The target was the K(+)/H(+) antiporter NhaP2 from Pseudomonas, possibly a single domain of it: MFSQAPQRGLDLRFFGDFVLEGDAQLGAVSALYGLKLEGIDPDMPLSRFITQKVGGAPVVGDQVEWNNTIWTVAVMDGNKIGKVGVRFPEGSRPGPGLFL

The starting binder was an antibody Fv, with its heavy and light chains each numbered sequentially: VH: QVQLVQSGAEVKKPGSSVKVSCKASGGLSSVYYLSWVRQAPGQGLEWMGWINPQIRLANYAQKFQGRVIITADESSNTAYMELNSLKSEDTAVYYCAKALDLIDDGVIVYRNPAFAIWGQGTMVTVSS VL: DIVLTQTPLSLPVSLGDQASISCRSSQSLVGSNGNTFLHWYLQKPGQSPKLLIYKASNRASGVPDRFSGSGSGTDFTLKISRVEAEDLGVYFCSQSVRSDRTTFGAGTKLELK

Predicted starting complex, target first:
């Protein structure tokens, strides 16, 4: 059984500057974007981190703010977060060449 | 501090639609979870749906799917709830409500629907 | 849907009494991080609901300490240590384990004997 889908006509770019796989490890994500990862297991998947902070069952559109950055549940894969949008503050957006 | 101010009472015929507004006087830019809840006379509370105005994504309770449209206009700091195909059983006070923002180990969580701020309510009467 | 059953539906009191209101959930309200997604509201006659307690036991801003919430899992209690006239009204519990499936209890009316 799936939760309600997002409204039709929305695309993933409404969820952030980049869309990440939920399985991406926090250590890799933090290194890629220059984020502080204090006291958190670097092998923890992004999906698990967001789920733990949300604390209930995640729903598309749930948001957290971490490292001065907005993280949005973009796609659910069953009961697990499949994709996460990340939106940086205007002056801190990473350049495309740094993340290829 | 956000305050929610709703549009005035409405009297509607069955089969018509109503659109209730909810203006966030502190602005919608800091509102990430805004719900609509209704209360029929002498009855309890019934959740209808929510919107994240920041991404204009709405979710609806199954009972209202296909009849309710929740939208937000950031330029006017106003959210709207439109209920279509009205029936006499839709007679109720309609509230907008903002969820409490929580902090967990330096992470701000925008999804907790413990509703800290409520609009004053809008009475919608559907009479045949 | 998670069903919340409140007891009693009506609670007559005298001012100064201790009052206790129960909310029972059809499913556990404990989330993946150990938080409990059970909330309490007071609705006074002619007014909007007002948040009293969130996540089972946390008092909302401006709520007097005579209100306390307790419980876990499926059984929850709201206590008022000394009822004042301003406490009269209807108390609702609510759950939000999923943000898109919020439900409410039917309410408990706290009223004078």

All structures and binding outcomes here were predicted from models of the complex, not measured.

The first candidate put arginine in place of light Ser32, which hydrogen-bonded to the backbone of the target's Thr51 and Gly55. Predicted binding was about the same. Arginine lay against Thr51 and kept a backbone-to-backbone bond with Gly55, so packing may have made up for the serine's lost bonds.

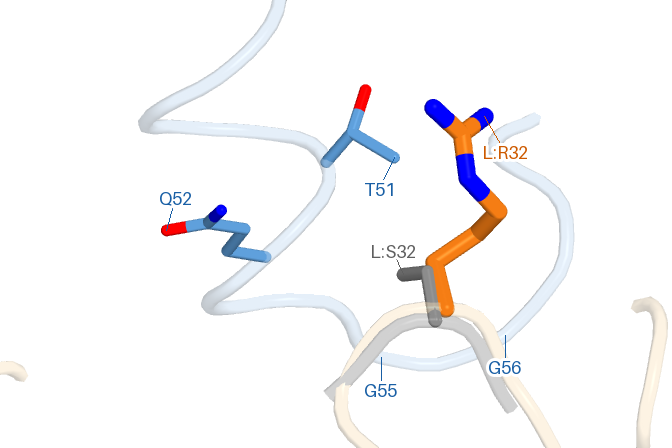
Arginine (orange) in place of light Ser32 (gray), with target Thr51, Gln52, Gly55 and Gly56 in blue. The close-ups each come from a single predicted structure, whose polar contacts are dashed; the discussion ignores those that don't recur across predictions.

Next came phenylalanine in place of heavy Tyr32, which rested against the target's Gln63, and leucine in place of light Val97, whose backbone bonded to the target's Ala57. The modelled interaction hardly changed. Phenylalanine only grazed Gln63 and heavy Trp50 left the target's Gly61, but leucine preserved the bond to Ala57, probably because that bond needed no particular side chain.

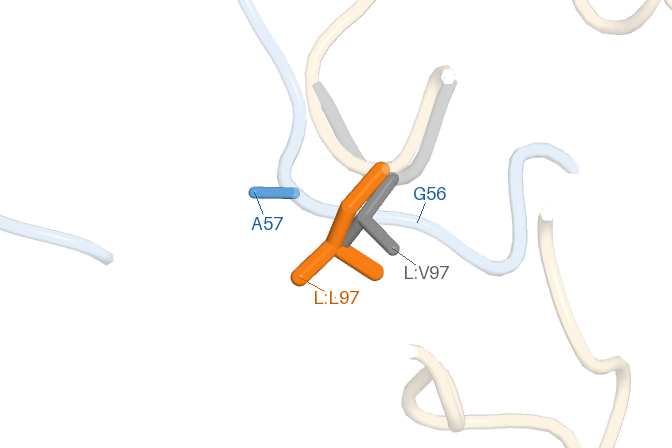
Leucine in place of light Val97, beside target Gly56 and Ala57.

Light Asp100 sat against the target's Val59, and a candidate tried phenylalanine there. Predicted binding was weaker. The ring still met Val59, but light Ser32, Asn33 and Phe37 lost contacts with the target's Thr51, Gln52 and Gly56, respectively. The added bulk may have unsettled the neighboring light-chain loop.

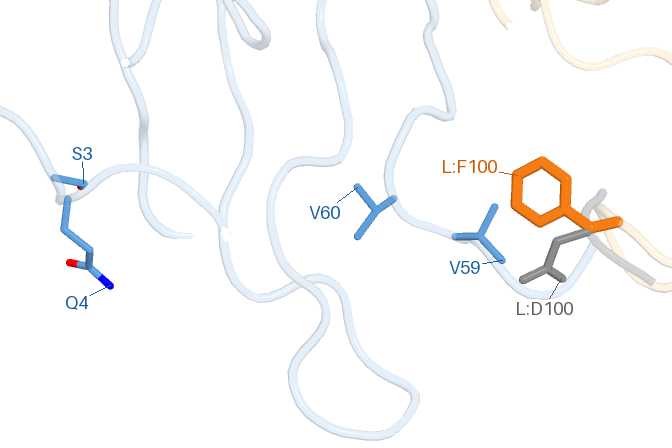
Phenylalanine in place of light Asp100, near target Val59 and Val60.

The following candidate had isoleucine in place of heavy Leu57 and phenylalanine in place of both heavy Val107 and Tyr110. On the target, Leu57 had touched Leu10 and Val60, Val107 had touched Lys53, Val64 and Trp66, and Tyr110 had lain along Gln63 to Glu65, hydrogen-bonding to both. By the model, this candidate was less likely to bind. The new side chains reached the target's Phe15, Phe49 and Ile70, but the tyrosine's bond to Glu65 disappeared, as did heavy Val109's packing and heavy Asp104's salt bridge to Lys53. Those losses probably outweighed the gains, though no single mutation could be blamed.

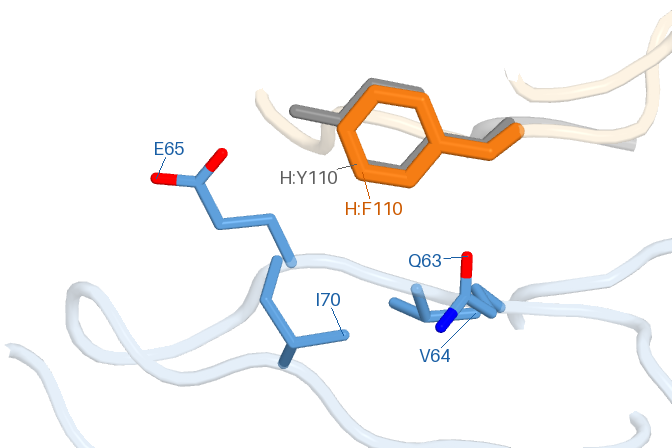
Phenylalanine in place of heavy Tyr110, with target Gln63, Val64, Glu65 and Ile70.

Another combined valine in place of heavy Ile108, proline in place of light Asp100 and threonine in place of light Arg101. Ile108 had paired its backbone with the target's Glu65 and Asp100 had touched Val59, while Arg101 had no lasting partner. The modelled interaction got weaker. Valine kept the Glu65 contacts, but proline left Val59 and heavy Val109 came off the target's Val64. Proline's rigid backbone may have reshaped its loop.

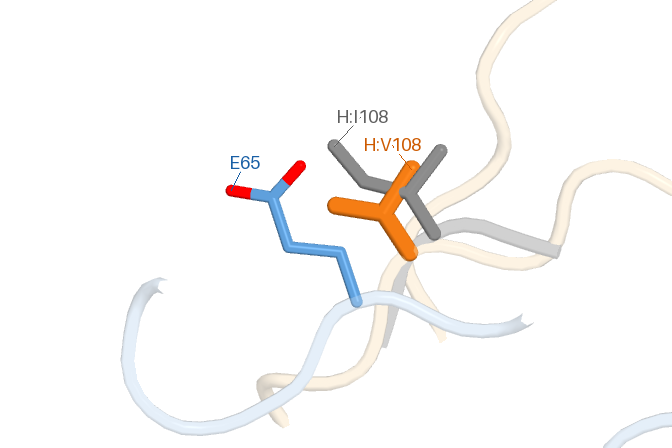
Valine in place of heavy Ile108, next to target Glu65.

Tyrosine then went in place of light Ser99, a hydrogen-bond partner of the target's Asp62. Predicted binding was far weaker, and the model could not place the binder reliably. With no contacts to inspect, one could only infer that a large ring did not fit the serine's polar niche.

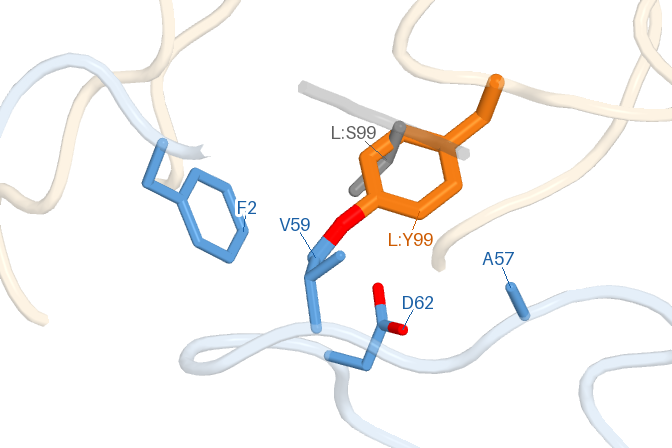
Tyrosine in place of light Ser99, with target Ala57, Val59 and Asp62.

The next candidate carried threonine in place of heavy Asp105, which brushed the target's Lys53, and tyrosine in place of light Phe37, which covered the target's Gly55 and Gly56. It came out less likely to bind in the model. Tyrosine bonded to the backbone of the target's Val54 but left Gly56, light Ser32 lost a bond to Gly55, and heavy Asp104's salt bridge broke. Either the added hydroxyl or the missing negative charge near Lys53 could have been responsible.

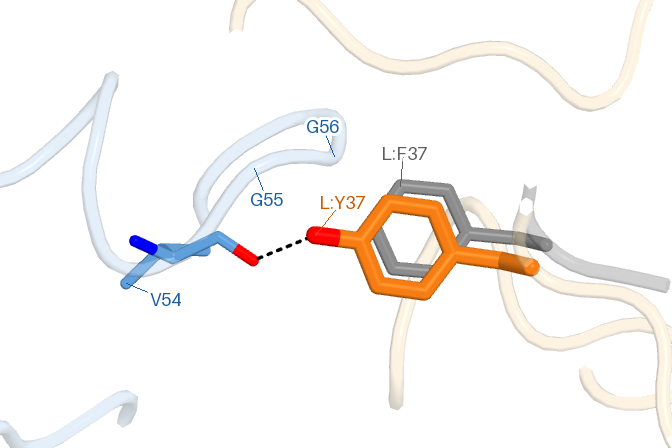
Tyrosine in place of light Phe37, over target Val54, Gly55 and Gly56.

Proline in place of heavy Tyr32 was then tested with tyrosine in place of heavy Val107 and lysine in place of heavy Arg111. Tyr32 had touched the target's Gln63, and Val107 its Lys53, Val64 and Trp66. Arg111 had touched Val54, bonded to Ala57's backbone and formed a salt bridge with Asp62. Predicted binding stayed roughly level. The new tyrosine added the target's Phe49 to the valine's partners, while lysine kept only Val54, proline skimmed Gln63 and heavy Asp104 lost its salt bridge. Extra packing may have balanced the polar losses.

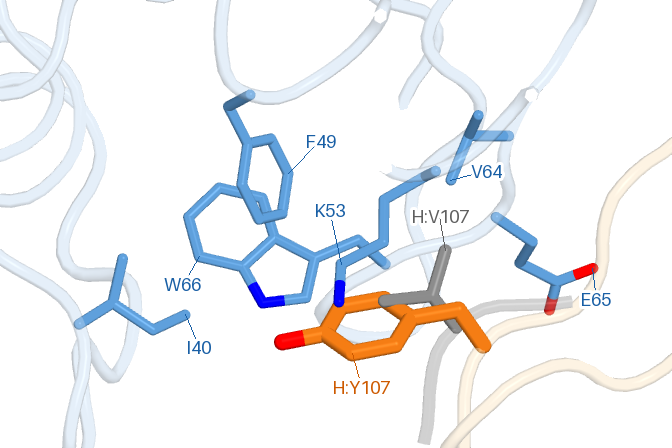
Tyrosine in place of heavy Val107, among target Phe49, Lys53, Val64 and Trp66.

A further candidate put lysine in place of heavy Gly106, which had only brushed the target's Glu65, and aspartate in place of heavy Ala116, which had no regular target contact. The modelled interaction got stronger, and this became the baseline. Lysine formed a salt bridge with the target's Glu38, while aspartate stayed clear of the interface. The new charge pair was the likelier cause, although the mutations were not tested separately.

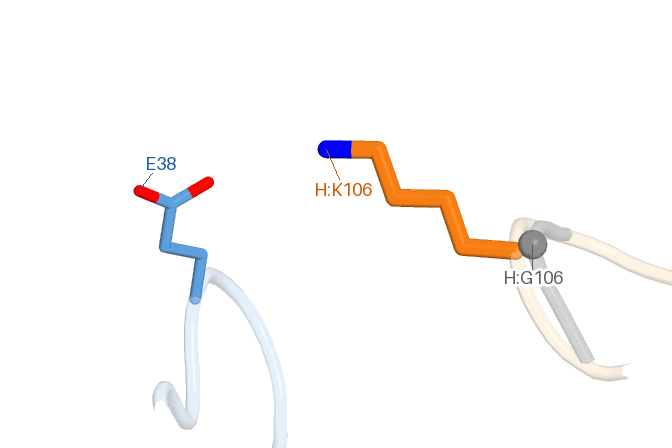
Lysine in place of heavy Gly106, with target Glu38.

On that baseline, alanine went in place of heavy Arg111, which still contacted the target's Val54 and Ala57 and paired with Asp62. Predicted binding was stronger, and the mutation was carried forward. Alanine touched Val54 and Asp62 without any of the arginine's polar bonds. The contacts did not explain the gain, though fitting a long, charged side chain there may have cost more than its bonds repaid.

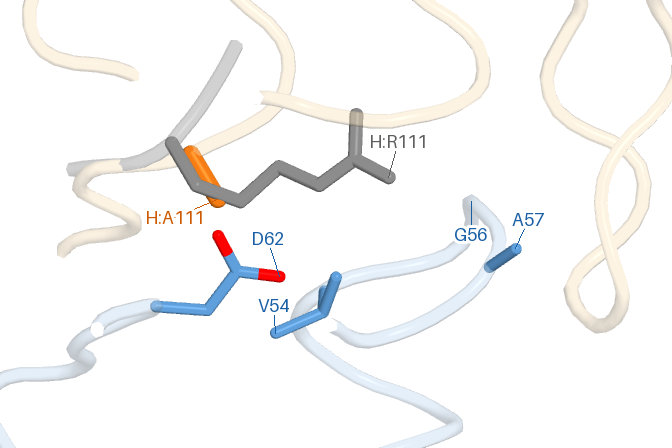
Alanine in place of heavy Arg111, with target Val54, Ala57 and Asp62.

Next were glycine in place of heavy Val31, arginine in place of heavy Asn52 and leucine in place of light Val97. Val31 had no lasting target contact, Asn52 hydrogen-bonded to the target's Gln63, and Val97 bonded through its backbone to Ala57. The model rated this candidate more likely to bind, making it the new baseline. Arginine bonded to the backbone of the target's Gly61 and formed a salt bridge with Asp62, plausibly supplying the charge partner removed with heavy Arg111. Glycine grazed Gln63 and Ile70, and leucine kept the Ala57 bond, but the individual contributions remained unknown.

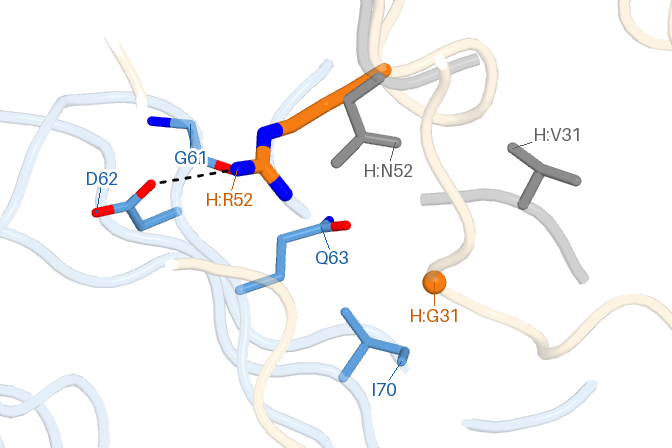
Arginine in place of heavy Asn52 and glycine in place of heavy Val31, with target Gly61, Asp62, Gln63 and Ile70.

Heavy Ser30 made only glancing contact with the target's Glu65 and Ile70, and the next candidate had lysine in its place. Predicted binding was essentially unchanged, so the baseline stood. Lysine formed a salt bridge with Glu65, bonded to the target's Asn68 and lay against Ile70. Perhaps water competed too well for these polar groups to leave a net benefit.

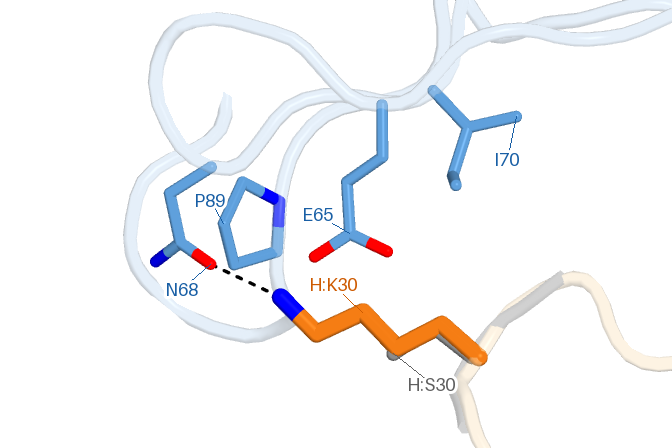
Lysine in place of heavy Ser30, near target Glu65, Asn68 and Ile70.

Then came proline in place of heavy Asp104, the salt-bridge partner of the target's Lys53, and leucine in place of light Phe37, which covered Gly55 and Gly56. The modelled interaction got much weaker. Proline lost touch with the target, leucine scarcely reached the glycines, and heavy Lys106 parted from the target's Glu38. The combination probably both distorted the heavy loop and removed a flat ring suited to the glycines' exposed backbone.

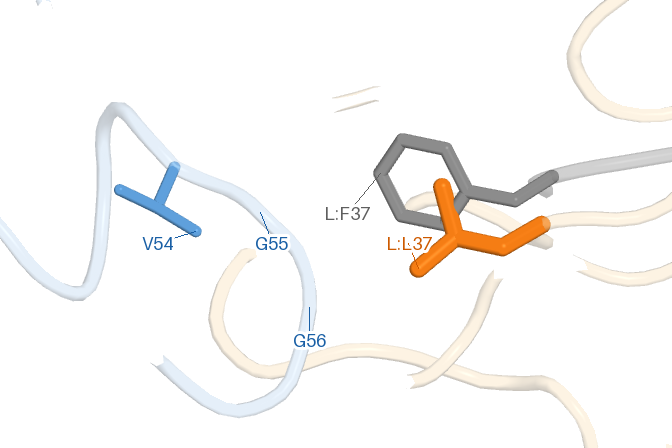
Leucine in place of light Phe37, with target Val54, Gly55 and Gly56.

Another candidate restored asparagine in place of heavy Arg52, with glycine in place of heavy Ala111 and proline in place of light Arg98. On the target, Arg52 had held Gly61 and Asp62, Ala111 had touched Val54 and Asp62, and Arg98 had lain against Ala57 and Val59. By the model, it was far less likely to bind. The binder shifted: asparagine returned to Gln63, glycine had no stable contact, proline only brushed Ala57, and heavy Asp104's salt bridge broke. Removing several neighboring supports at once probably loosened the fit.

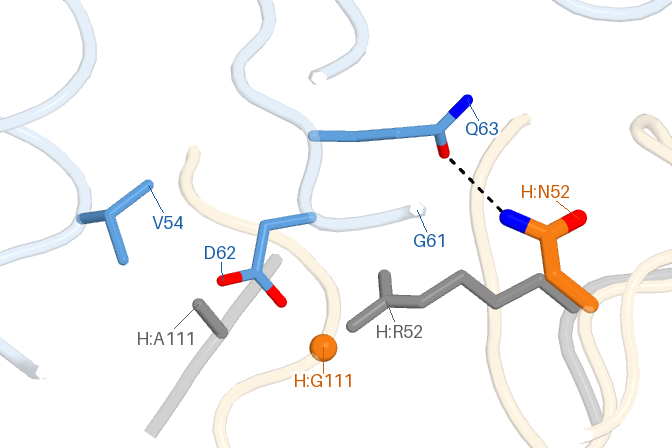
Asparagine in place of heavy Arg52 and glycine in place of heavy Ala111, with target Val54, Gly61, Asp62 and Gln63.

Tyrosine was then put in place of both heavy Val109, which nestled against the target's Lys53 and Val64, and heavy Asn112, which skimmed its Val54 and Gly56. Predicted binding was much weaker. Neither ring settled against the target, heavy Asp104 lost its salt bridge and heavy Ala111 left Val54. The rings were probably too bulky for this closely fitted loop.

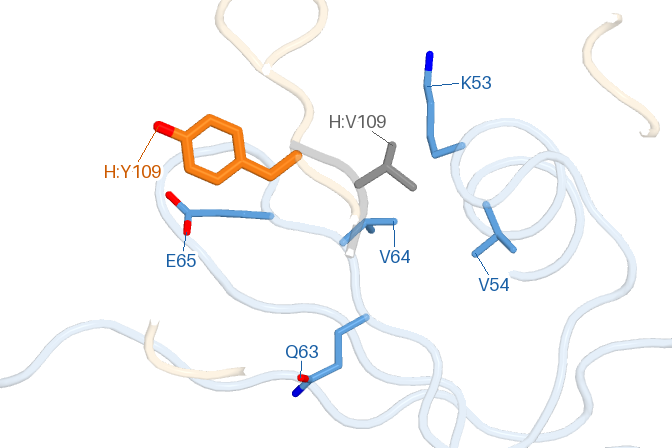
Tyrosine in place of heavy Val109, with target Lys53, Gln63 and Val64.

The next candidate had leucine in place of heavy Ile108, whose backbone paired with the target's Glu65, and tyrosine in place of light Asp100, which touched Val59. The modelled interaction got far weaker, with no dependable placement of the binder. Leucine favors an extended strand less than isoleucine does, and a ring at light position 100 had already weakened predicted binding, so either could have contributed.

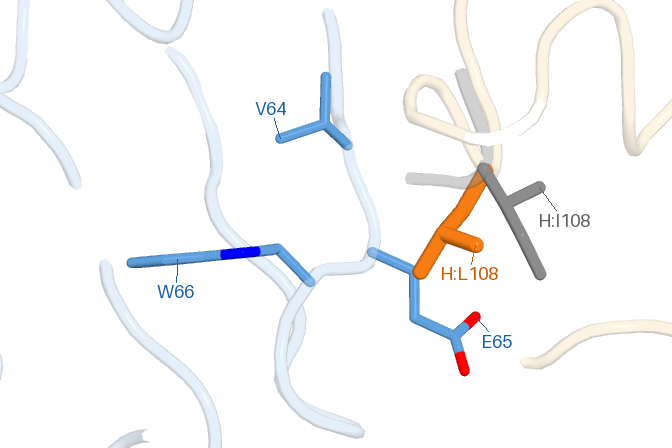
Leucine in place of heavy Ile108, overlaid on the baseline's pose beside target Val64, Glu65 and Trp66.

The best design overall carried heavy Gly31, Arg52, Lys106, Ala111 and Asp116, plus light Leu97. Its modelled interface was confident, and its predicted binding was far stronger than at the start.

Its sequence was: VH: QVQLVQSGAEVKKPGSSVKVSCKASGGLSSGYYLSWVRQAPGQGLEWMGWIRPQIRLANYAQKFQGRVIITADESSNTAYMELNSLKSEDTAVYYCAKALDLIDDKVIVYANPAFDIWGQGTMVTVSS VL: DIVLTQTPLSLPVSLGDQASISCRSSQSLVGSNGNTFLHWYLQKPGQSPKLLIYKASNRASGVPDRFSGSGSGTDFTLKISRVEAEDLGVYFCSQSLRSDRTTFGAGTKLELK

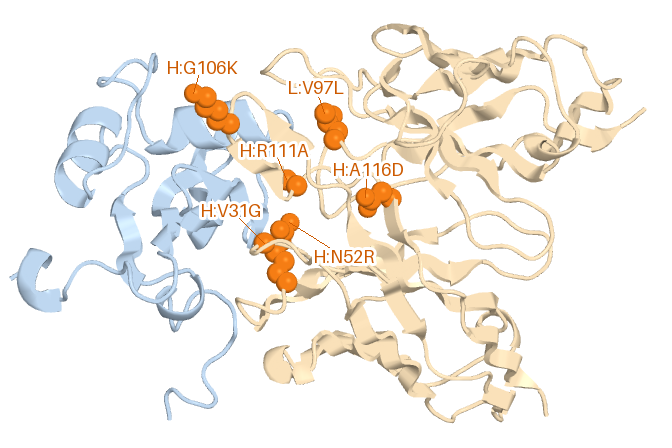
The final complex, with the target pale blue, the binder pale orange and the side chains that differ from the start as orange spheres.

The predictions favored a heavy loop whose backbone, at Ile108 and Tyr110, paired with the target's strand from Gln63 to Glu65. Around that pairing, they favored hydrophobic packing at heavy 107, a compact valine at heavy 109 and alanine over arginine at heavy 111. Heavy Ile55 and Leu57 supplied nonpolar cover near the target's Phe14, Phe15 and Val60. The preferred charges were heavy Arg52 facing the target's Asp62, Lys106 facing Glu38 and Asp104 facing Lys53, although an extra salt bridge from heavy 30 brought no predicted gain.

On the light chain, the models favored Phe37 over the target's Gly55 and Gly56, backbone bonds from positions 32 and 97, Arg98 against Ala57 and Val59, and a small polar Ser99 beside Asp62. They argued against aromatic rings at light 99 and 100. More tentatively, since these were tested only in combinations, they disfavored tyrosines at heavy 109 and 112 and prolines at heavy 104 and light 98 and 100.